The site on this four-helix bundle protein from Crocinitomix poses a problem of mixed chemistry. Greasy side chains lie among charged and polar ones on its helices, next to a loop at the end of the chain. A binder has to cover the hydrocarbon without stranding polar groups away from both water and a partner. All structures and binding effects described here were computed, not measured, and may be mistaken.

Target sequence: MNLNKALLQSKIETRYHSRELIKAVFIATENFLKADQEQFGPLLRKKALGISSYLTHGTVKSNVEEQKEDFIIVMGELRELLKLITIANHLGYTSDKDKAIVRLGISTLINSLDKLVILLGGFEPKS

Starting nanobody: QVQLQESGGGLVQAGGSLRLSCAASGNEFGNFAMGWYRQAPGKEREFVAAINVDGITKYADSVKGRFTISRDNAKNTVYLQMNSLKPEDTAVYYCASWFFGYWGQGTQVTVSS

Structure prediction before any mutation:
């Protein structure tokens, strides 16, 4: 498989996983076990939509450094989403099953982004 | 939080071999992609090799065919087997996770002629 085809396939795959994460978050918030007085639902859904938006924006750029900047933002947002779903679960809003599904979606997307960055020419971590 | 610890550096004669290890601890997401970088005195840090959780690898042209990156997911450890070492390979070698911003402290590799 040539590099250009592998890169395109990896970008398509990564965007697919971001959409699956959106679905998992929307299902989890739809299935909340009690009244959402803390407004976790809108917050979680906005975060998931934002992650997909930043990721899609990064994948259409041609400049590798600009892509990496967007993907750094996506990573930070994924860490925040994990924190929020964990808090919501501890407060009794989500079932353990729905939290686990969201967490799996986060992990899957992280691993897909790691593959994409490798195909883009490697790692230059900021300190 | 994640900590990365390199080991396996040292002094070796040209043509020799070394094996570097990078052990990760405290990872909330399990295994993640890892890379090796190196920095010689007076030079910019440069990419050496990377591997993701599925074993997909990438190498800098300067090390291709001589270095092999591998991982043991059960130990959350990544290895860099360095064969046919040259004096030009002398550097501090760092392992890192680009997405998480984690860096190890570095391990010195010195290749004498």
């Amino acid at each position: 498989m040539n590099l250009n085809k592998a890169l395109l396939q990896s970008k398509i795959e990564t965007r697919y996983h971001s959409r699956e994460l959106i679905k998992a978050v929307f299902i989890a918030t739809e299935n909340f076990l009690k009244a959402d007085q803390e407004q976790f639902g809108p917050l979680l859904r906005k975060k998931a939509l934002g992650i997909s938006s930043y990721l899609t924006h990064g994948t259409v750029k041609s400049n590798v450094e600009e892509q990496k900047e967007d993907f750094i933002i996506v990573m930070g947002e994924l860490r925040e989403l994990l924190k929020l779903i964990t808090i919501a679960n501890h407060l009794g809003y989500t079932s353990d099953k729905d939290k686990a599904i969201v967490r799996l979606g986060i992990s899957t997307l992280i691993n897909s982004l790691d593959k994409l960055v490798i195909l883009l020419g490697g790692f230059e971590p900021k300190s | 939080q994640v900590q990365l610890q390199e080991s396996g550096g040292g002094l070796v004669q040209a043509g020799g071999s070394l094996r570097l290890s990078c052990a990760a601890s405290g990872n909330e997401f399990g295994n993640f992609a890892m890379g090796w970088y190196r920095q010689a005195p007076g030079k910019e840090r440069e990419f050496v090799a990377a591997i993701n959780v599925d074993g997909i690898t990438k190498y800098a042209d300067s090390v291709k065919g001589r270095f092999t990156i591998s991982r043991d997911n059960a130990k959350n450890t990544v290895y860099l087997q360095m064969n046919s070492l040259k004096p030009e390979d002398t550097a501090v070698y760092y392992c890192a996770s680009w997405f998480f911003g984690y860096w190890g402290q570095g391990t010195q590799v010195t290749v004498s002629s």

Residues are numbered sequentially along each chain, not by an antibody scheme. Substitutions were always in the nanobody, and the residues they contacted are the target's. Each variant was built on and compared with the reference, the best design up to that point.

## Variant 1: positions 34, 98 and 99

Met34 to Val came with Trp98 to Tyr and Phe99 to Trp in CDR3. Met34 had grazed the target's Phe123, Trp98 had lain against Phe71, Ile72, Val117, Phe123 and Pro125, and Phe99 against Met75, Leu113, Asp114 and Val117. Computed binding was essentially unchanged, and the reference stayed. Tyr98 gave up Phe71 and Ile72, while Trp99 picked them up and hydrogen-bonded to Asp114, so the rings may have compensated for each other.

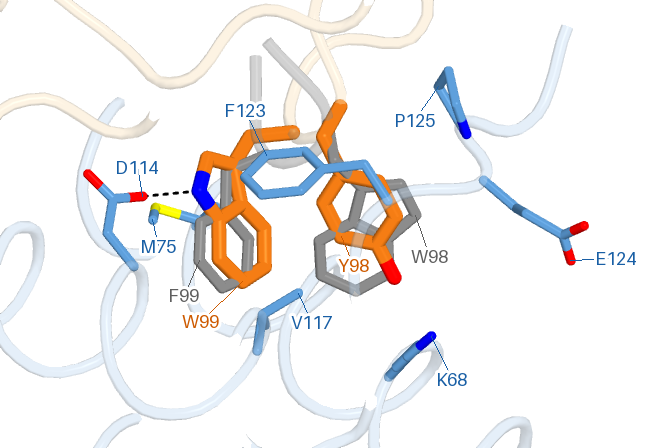
Phe99 to Trp and Trp98 to Tyr near Met75, Asp114 and Phe123, with old side chains gray, new ones orange and target residues blue. In every panel, a dashed line is a polar contact in that particular model; some don't hold up in repeat predictions, and the text doesn't count them.

## Variant 2: position 52

Asn52 to Thr altered a CDR2 residue that rested on the target's Ile118. The result was a predicted gain, and the variant became the reference. Thr52 kept Ile118 and added Lys115, probably because a compact side chain with both a methyl and a hydroxyl suits this partly polar surface.

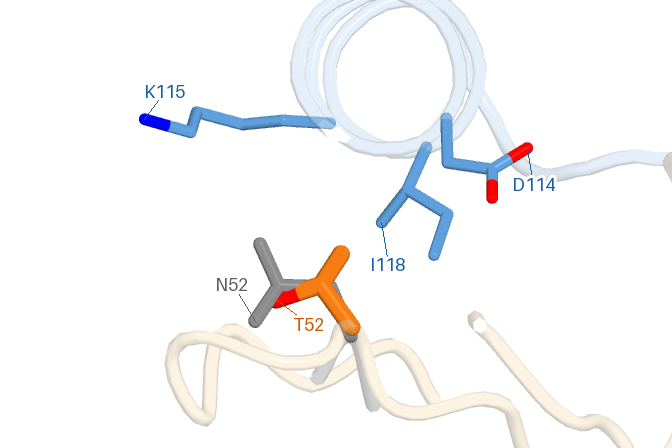
Asn52 to Thr beside Asp114, Lys115 and Ile118.

## Variant 3: position 54

Asp54 to Ser replaced a CDR2 carboxylate that formed a salt bridge with the target's Lys115. Computed binding went down, and the substitution was dropped. No reliable pose emerged, so new contacts could not be read, but the charge pair may have helped locate the loop in this background.

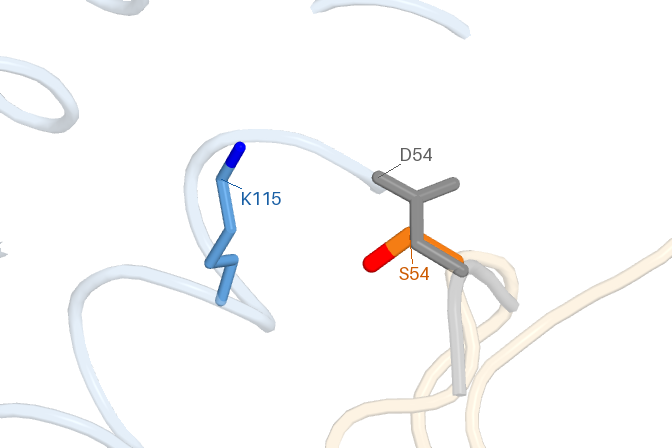
Asp54 to Ser with the target's Lys115.

## Variant 4: positions 31 and 56

Asn31 to Glu in CDR1 was paired with Ile56 to Phe in CDR2. Asn31 had brushed the target's Asn111, and Ile56 had leaned on Lys115. Together they were expected to enhance affinity, and both were kept. Glu31 found no stable partner, whereas Phe56 spread across Lys115, Ile118 and Leu119. Wider hydrophobic cover is a plausible reason, though neither substitution was tested alone.

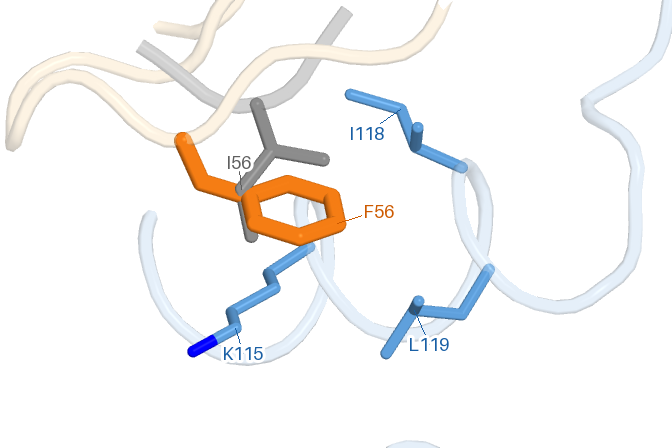
Ile56 to Phe near Lys115, Ile118 and Leu119.

## Variant 5: position 52

Thr52 to Val exchanged a hydroxyl for a methyl in a side chain lying against the target's Lys115. This brought a predicted loss, so threonine stayed. Val52 touched Asn111, Asp114 and Lys115, and the nanobody's Glu28 lost its backbone hydrogen bond to the target's Arg103. Since the two side chains are nearly identical in shape, these polar neighbours presumably favored the hydroxyl.

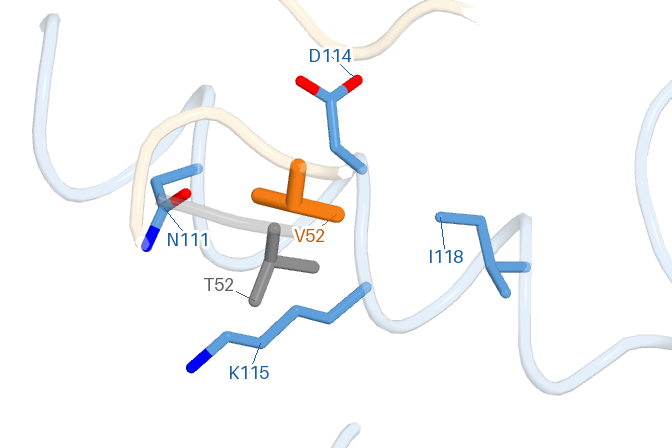
Thr52 to Val among Asn111, Asp114, Lys115 and Ile118.

## Variant 6: position 56

Phe56 to Ser removed the ring covering the target's Lys115, Ile118 and Leu119. Computed binding fell sharply, and the reference stood. Ser56 only skimmed Lys115, the pose moved, and the nanobody's Phe29 came away from the target's Ile106 and Ile110. Serine was probably too short to cover the patch and steady the loop.

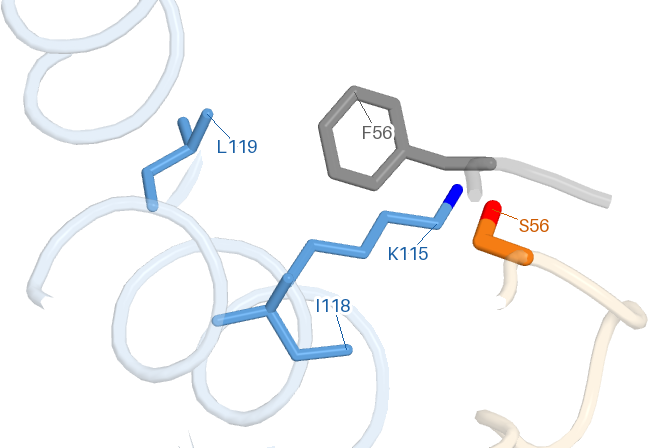
Phe56 to Ser opposite Lys115, Ile118 and Leu119.

## Variant 7: position 32

Phe32 to Gly deleted a CDR1 ring that had only marginal contact with the target's Asp114. The predicted gain was large, making this the reference. Gly32 itself merely grazed Ile110 and Asp114, but the nanobody's Thr52, Lys58 and Phe99 now reached the target's Asp114, Gly121 and Leu78, respectively. Less bulk, or a freer backbone, may have let the surrounding loops settle.

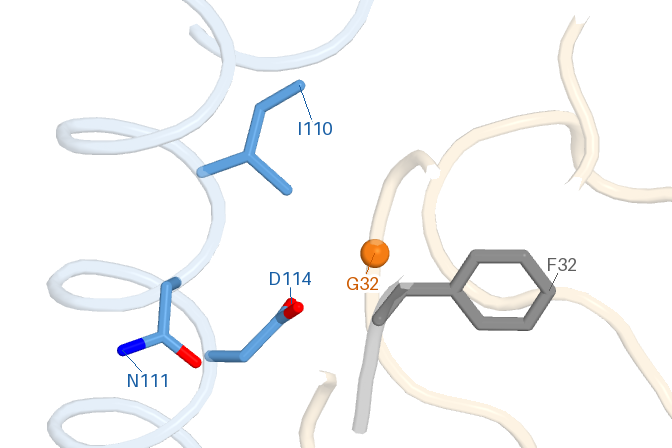
Phe32 to Gly near Ile110, Asn111 and Asp114.

## Variant 8: positions 31 and 99

Glu31 to Gln accompanied Phe99 to Trp. Glu31 had lightly touched the target's Ile110, while Phe99 now sat against Met75, Leu78, Arg79 and Ile110, its backbone hydrogen-bonded to Arg79. The pair was expected to reduce affinity greatly and was discarded. Gln31 had no lasting contact, and Trp99 lay toward Leu113, Val117 and Phe123, trading the Arg79 bond for one to Asp114. Tryptophan, tolerated in variant 1, may have fitted the rearranged interface poorly, though Gln31 could share the blame.

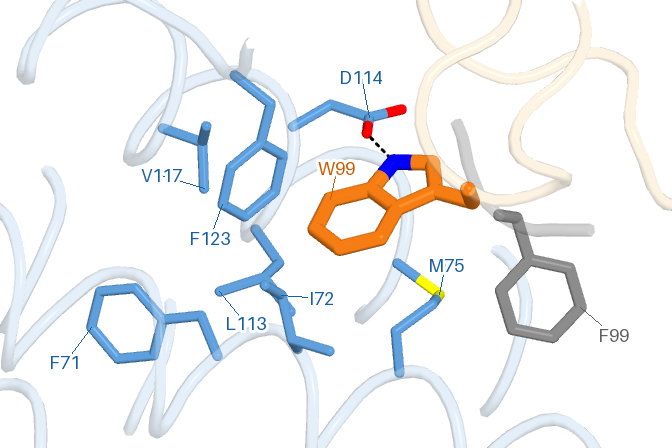
Phe99 to Trp near Met75, Leu113, Asp114, Val117 and Phe123.

## Variant 9: positions 28, 56 and 99

This variant combined Glu28 to His, Phe56 to Thr and Phe99 to Ser. Glu28 had skirted the target's Leu82 and Arg103, Phe56 had covered Lys115 and Ile118, and Phe99 had occupied the patch around Leu78. Computed binding went far down, and none was kept. His28 and Thr56 made only glancing contacts, while Ser99 retained Met75 and hydrogen-bonded to Asp114. That bond probably could not repay the loss of both rings.

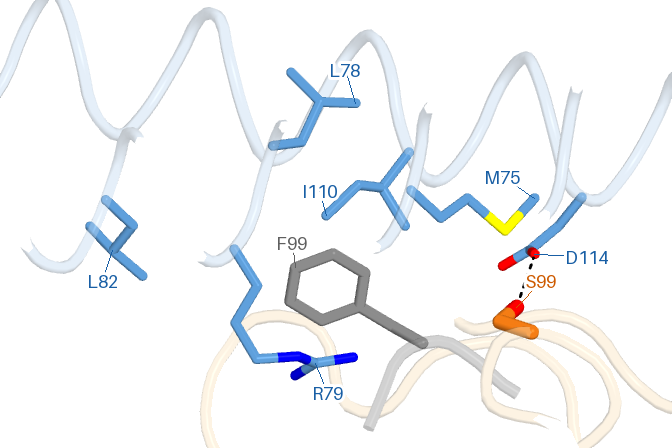
Phe99 to Ser near Met75, Leu78, Arg79, Ile110 and Asp114.

## Variant 10: position 28

Glu28 to Ile changed the CDR1 residue at the fringe of the target's Leu82 and Arg103. It gave a predicted gain and was carried forward. Ile28 had no persistent contact, but in the nanobody framework Arg45 formed a salt bridge with the target's Glu124, and Trp103 hydrogen-bonded to the Pro125 backbone. The local contacts do not explain these distant changes.

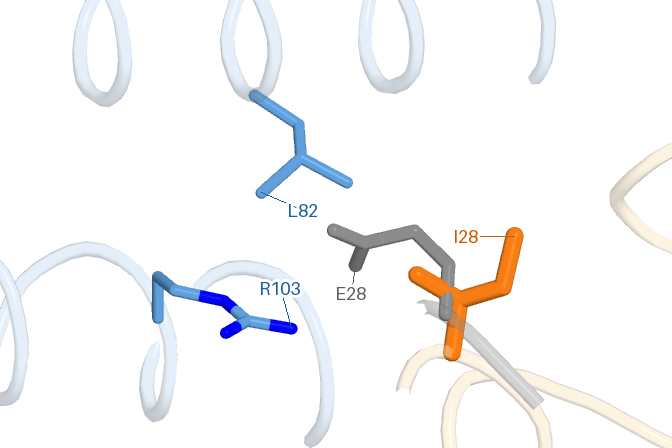
Glu28 to Ile near Leu82 and Arg103.

## Variant 11: position 54

Asp54 to Asn neutralized a side chain that hydrogen-bonded to the target's Asn111 and paired with Lys115. A large predicted loss followed, leaving the reference in place. Asn54 bonded to Ser107 and, through the backbone, to Asn111. The pose shifted, and the nanobody's Glu31 exchanged the target's Arg103 and Ser107 for Arg79. As in variant 3, the salt bridge may have been holding this arrangement together.

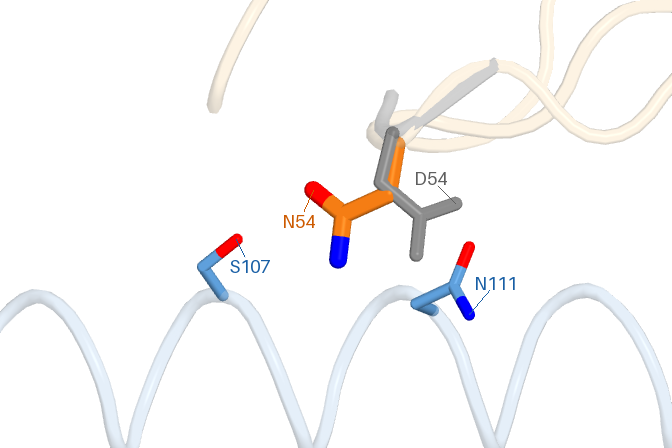
Asp54 to Asn near Ser107 and Asn111, with the old binder laid onto the new pose.

## Variant 12: positions 31, 54 and 58

Glu31 to Thr, Asp54 to Ser and Lys58 to Gly were made together. Glu31 had bonded to the target's Arg103 and Ser107, Asp54 to Asn111 and Lys115, and Lys58 had lain along Ile118, Gly121 and Gly122. Computed binding went up, and all were adopted. Thr31 and Gly58 made little contact, but Ser54 hydrogen-bonded to Asn111, as did Thr52, and Phe56 regained Leu119. Serine alone had given a predicted loss earlier, so the changed surroundings perhaps let hydrogen bonds stand in for the salt bridge.

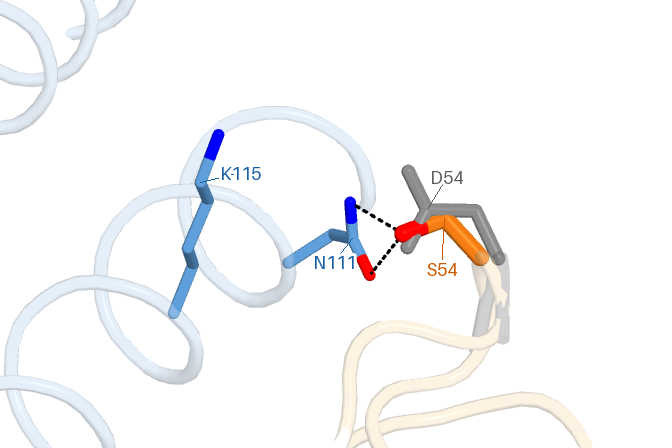
Asp54 to Ser beside Asn111 and Lys115.

## Variant 13: positions 32, 52 and 56

Gly32 to Arg joined Thr52 to Ser and Phe56 to Leu. Gly32 had sat just off the target's Ile110 and Asp114, Thr52 had engaged Asn111, Asp114 and Lys115, and Phe56 had spanned Lys115, Ile118 and Leu119. The set was expected to reduce affinity substantially and was set aside. Arg32 bonded to Ser107 and Leu56 kept the ring's partners, but nanobody residues 52 to 54 lost their hydrogen bonds to Asn111. Renewed bulk at 32 or the missing methyl at 52 may have unsettled CDR2.

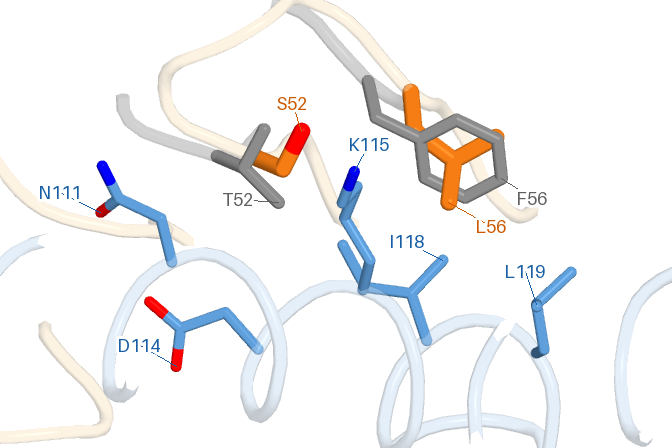
Phe56 to Leu and Thr52 to Ser near Asn111, Lys115, Ile118 and Leu119.

## Variant 14: positions 56 and 98

Phe56 to Tyr was combined with Trp98 to Gly. Phe56 had rested on its usual patch, and Trp98 on the target's Asp114, Val117, Ile118, Gly122, Phe123 and Pro125. Computed binding dropped, so neither was retained. Tyr56 preserved the phenylalanine's contacts, whereas Gly98 scarcely reached Pro125, making the vacated tryptophan site the likelier cause.

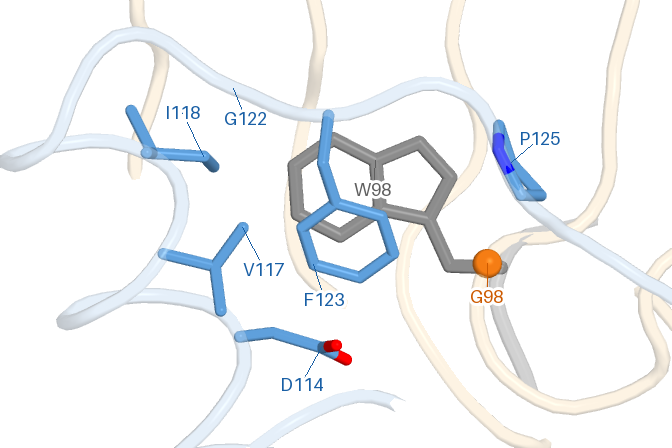
Trp98 to Gly near Val117, Ile118, Phe123 and Pro125.

## Variant 15: position 33

Ala33 to Asn enlarged a CDR1 residue that pressed against the target's Asp114 and hydrogen-bonded to it through the backbone. The predicted loss was large, and alanine remained. Asn33 kept both interactions, although the nanobody's Trp103 lost its bond to the target's Pro125. The contacts explain little, but crowding against Asp114 is possible.

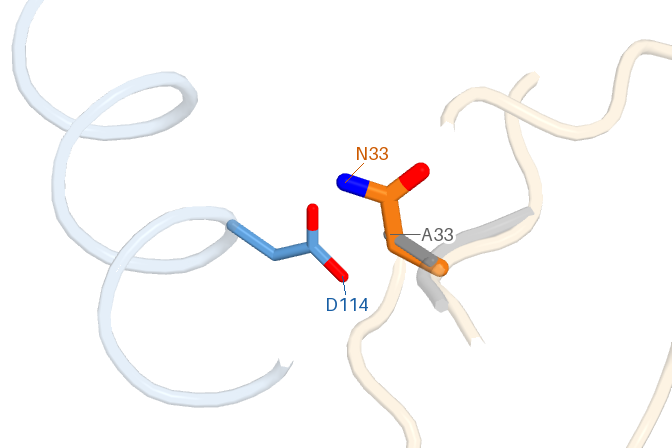
Ala33 to Asn beside Asp114.

## Variant 16: positions 34 and 100

Met34 to Ile and Phe100 to His changed residues with no consistent target contact. Computed binding held level, and the reference was retained. Neither replacement engaged the target, which probably explains the indifference.

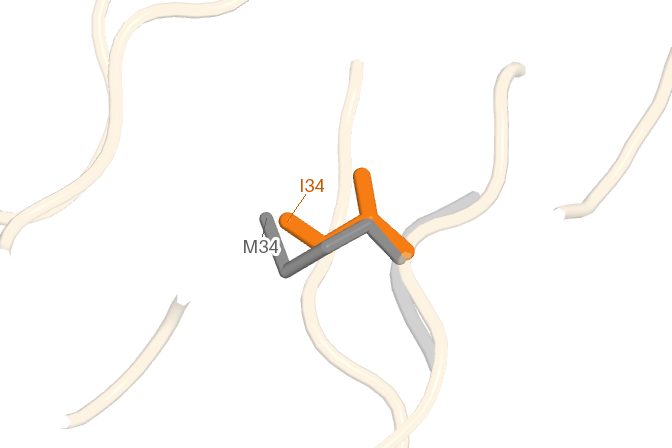
Met34 to Ile, with no target residue close enough to draw.

## Variant 17: positions 98, 99 and 101

Trp98 to Phe, Phe99 to Asp and Gly101 to Tyr rewrote CDR3. Trp98 had bridged the target's last helix and terminal loop, Phe99 had contacted Leu78, Arg79 and Ile110, and Gly101 had brushed Pro125, Lys126 and Ser127. Computed binding went down steeply, and the variant was abandoned. Without a trustworthy pose the cause is uncertain, though a carboxylate beside Leu78 and Ile110 would be costly to bury.

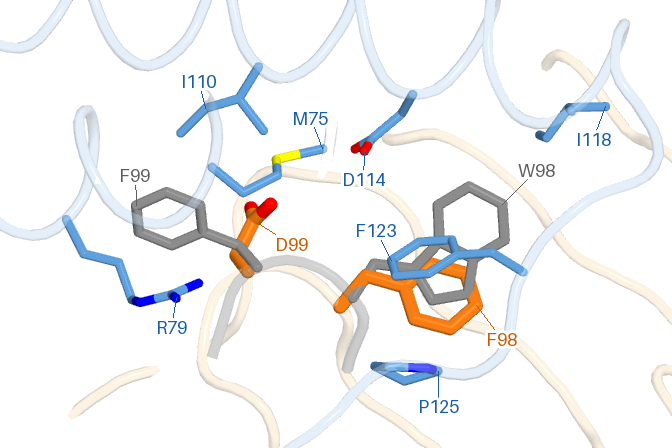
Trp98 to Phe and Phe99 to Asp near Arg79, Ile110 and Phe123, with the variant laid onto the earlier design's pose.

## Variant 18: positions 56 and 57

Phe56 to Gln came with Thr57 to Arg. Phe56 had covered the target's Lys115, Ile118 and Leu119, and Thr57 had just touched Ile118. Predicted affinity hardly moved, and the reference stayed. Gln56 held only Lys115, Arg57 remained peripheral, and Thr52 lost its bond to Asn111. The contacts do not explain this tolerance, but a ring at 56 was apparently dispensable in this combination.

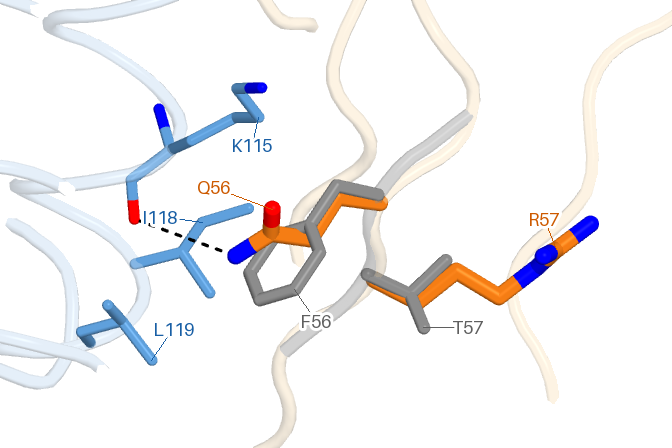
Phe56 to Gln and Thr57 to Arg near Lys115, Ile118 and Leu119.

## What the target wants

The best design was variant 12, with a confidently modelled interface and a large predicted gain over the start. It carried Ile28, Thr31, Gly32, Thr52, Ser54, Phe56 and Gly58.

Final nanobody: QVQLQESGGGLVQAGGSLRLSCAASGNIFGTGAMGWYRQAPGKEREFVAAITVSGFTGYADSVKGRFTISRDNAKNTVYLQMNSLKPEDTAVYYCASWFFGYWGQGTQVTVSS

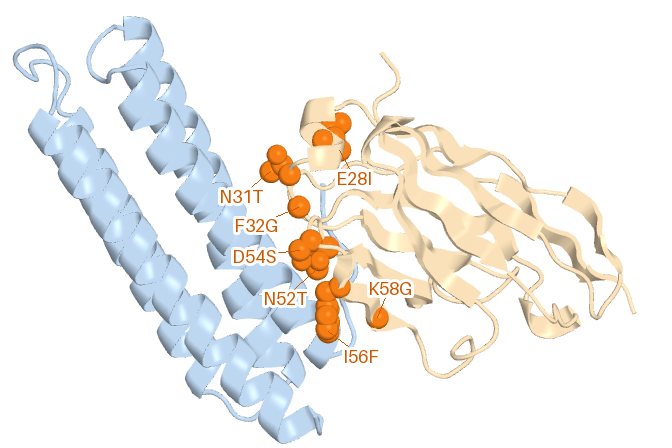
The final complex, with the target pale blue, the binder pale orange and side chains differing from the start as orange spheres.

The predictions favored aromatic cover from CDR3, with Trp98 over the target's Val117, Ile118, Phe123 and Pro125, and Phe99 against Leu78, Arg79 and Ile110. The nanobody's framework residues Tyr37, Arg45 and Trp103 held the target's terminal loop. In CDR2, the preference was for small hydroxyl-bearing residues at 52 and 54 beside the target's Asn111, and a sizeable side chain at 56, with phenylalanine best supported. Near the target's Asp114, the models favored keeping CDR1 small, with Gly32 and Ala33.

The predictions argued against bulk at 32 or 33, valine at 52, short polar residues at 56, and stripping the CDR3 rings, although that last evidence came only from combined substitutions. They also disfavored removing the charge at 54 on its own, since serine there accompanied a predicted gain only in a later background, alongside Thr31 and Gly58.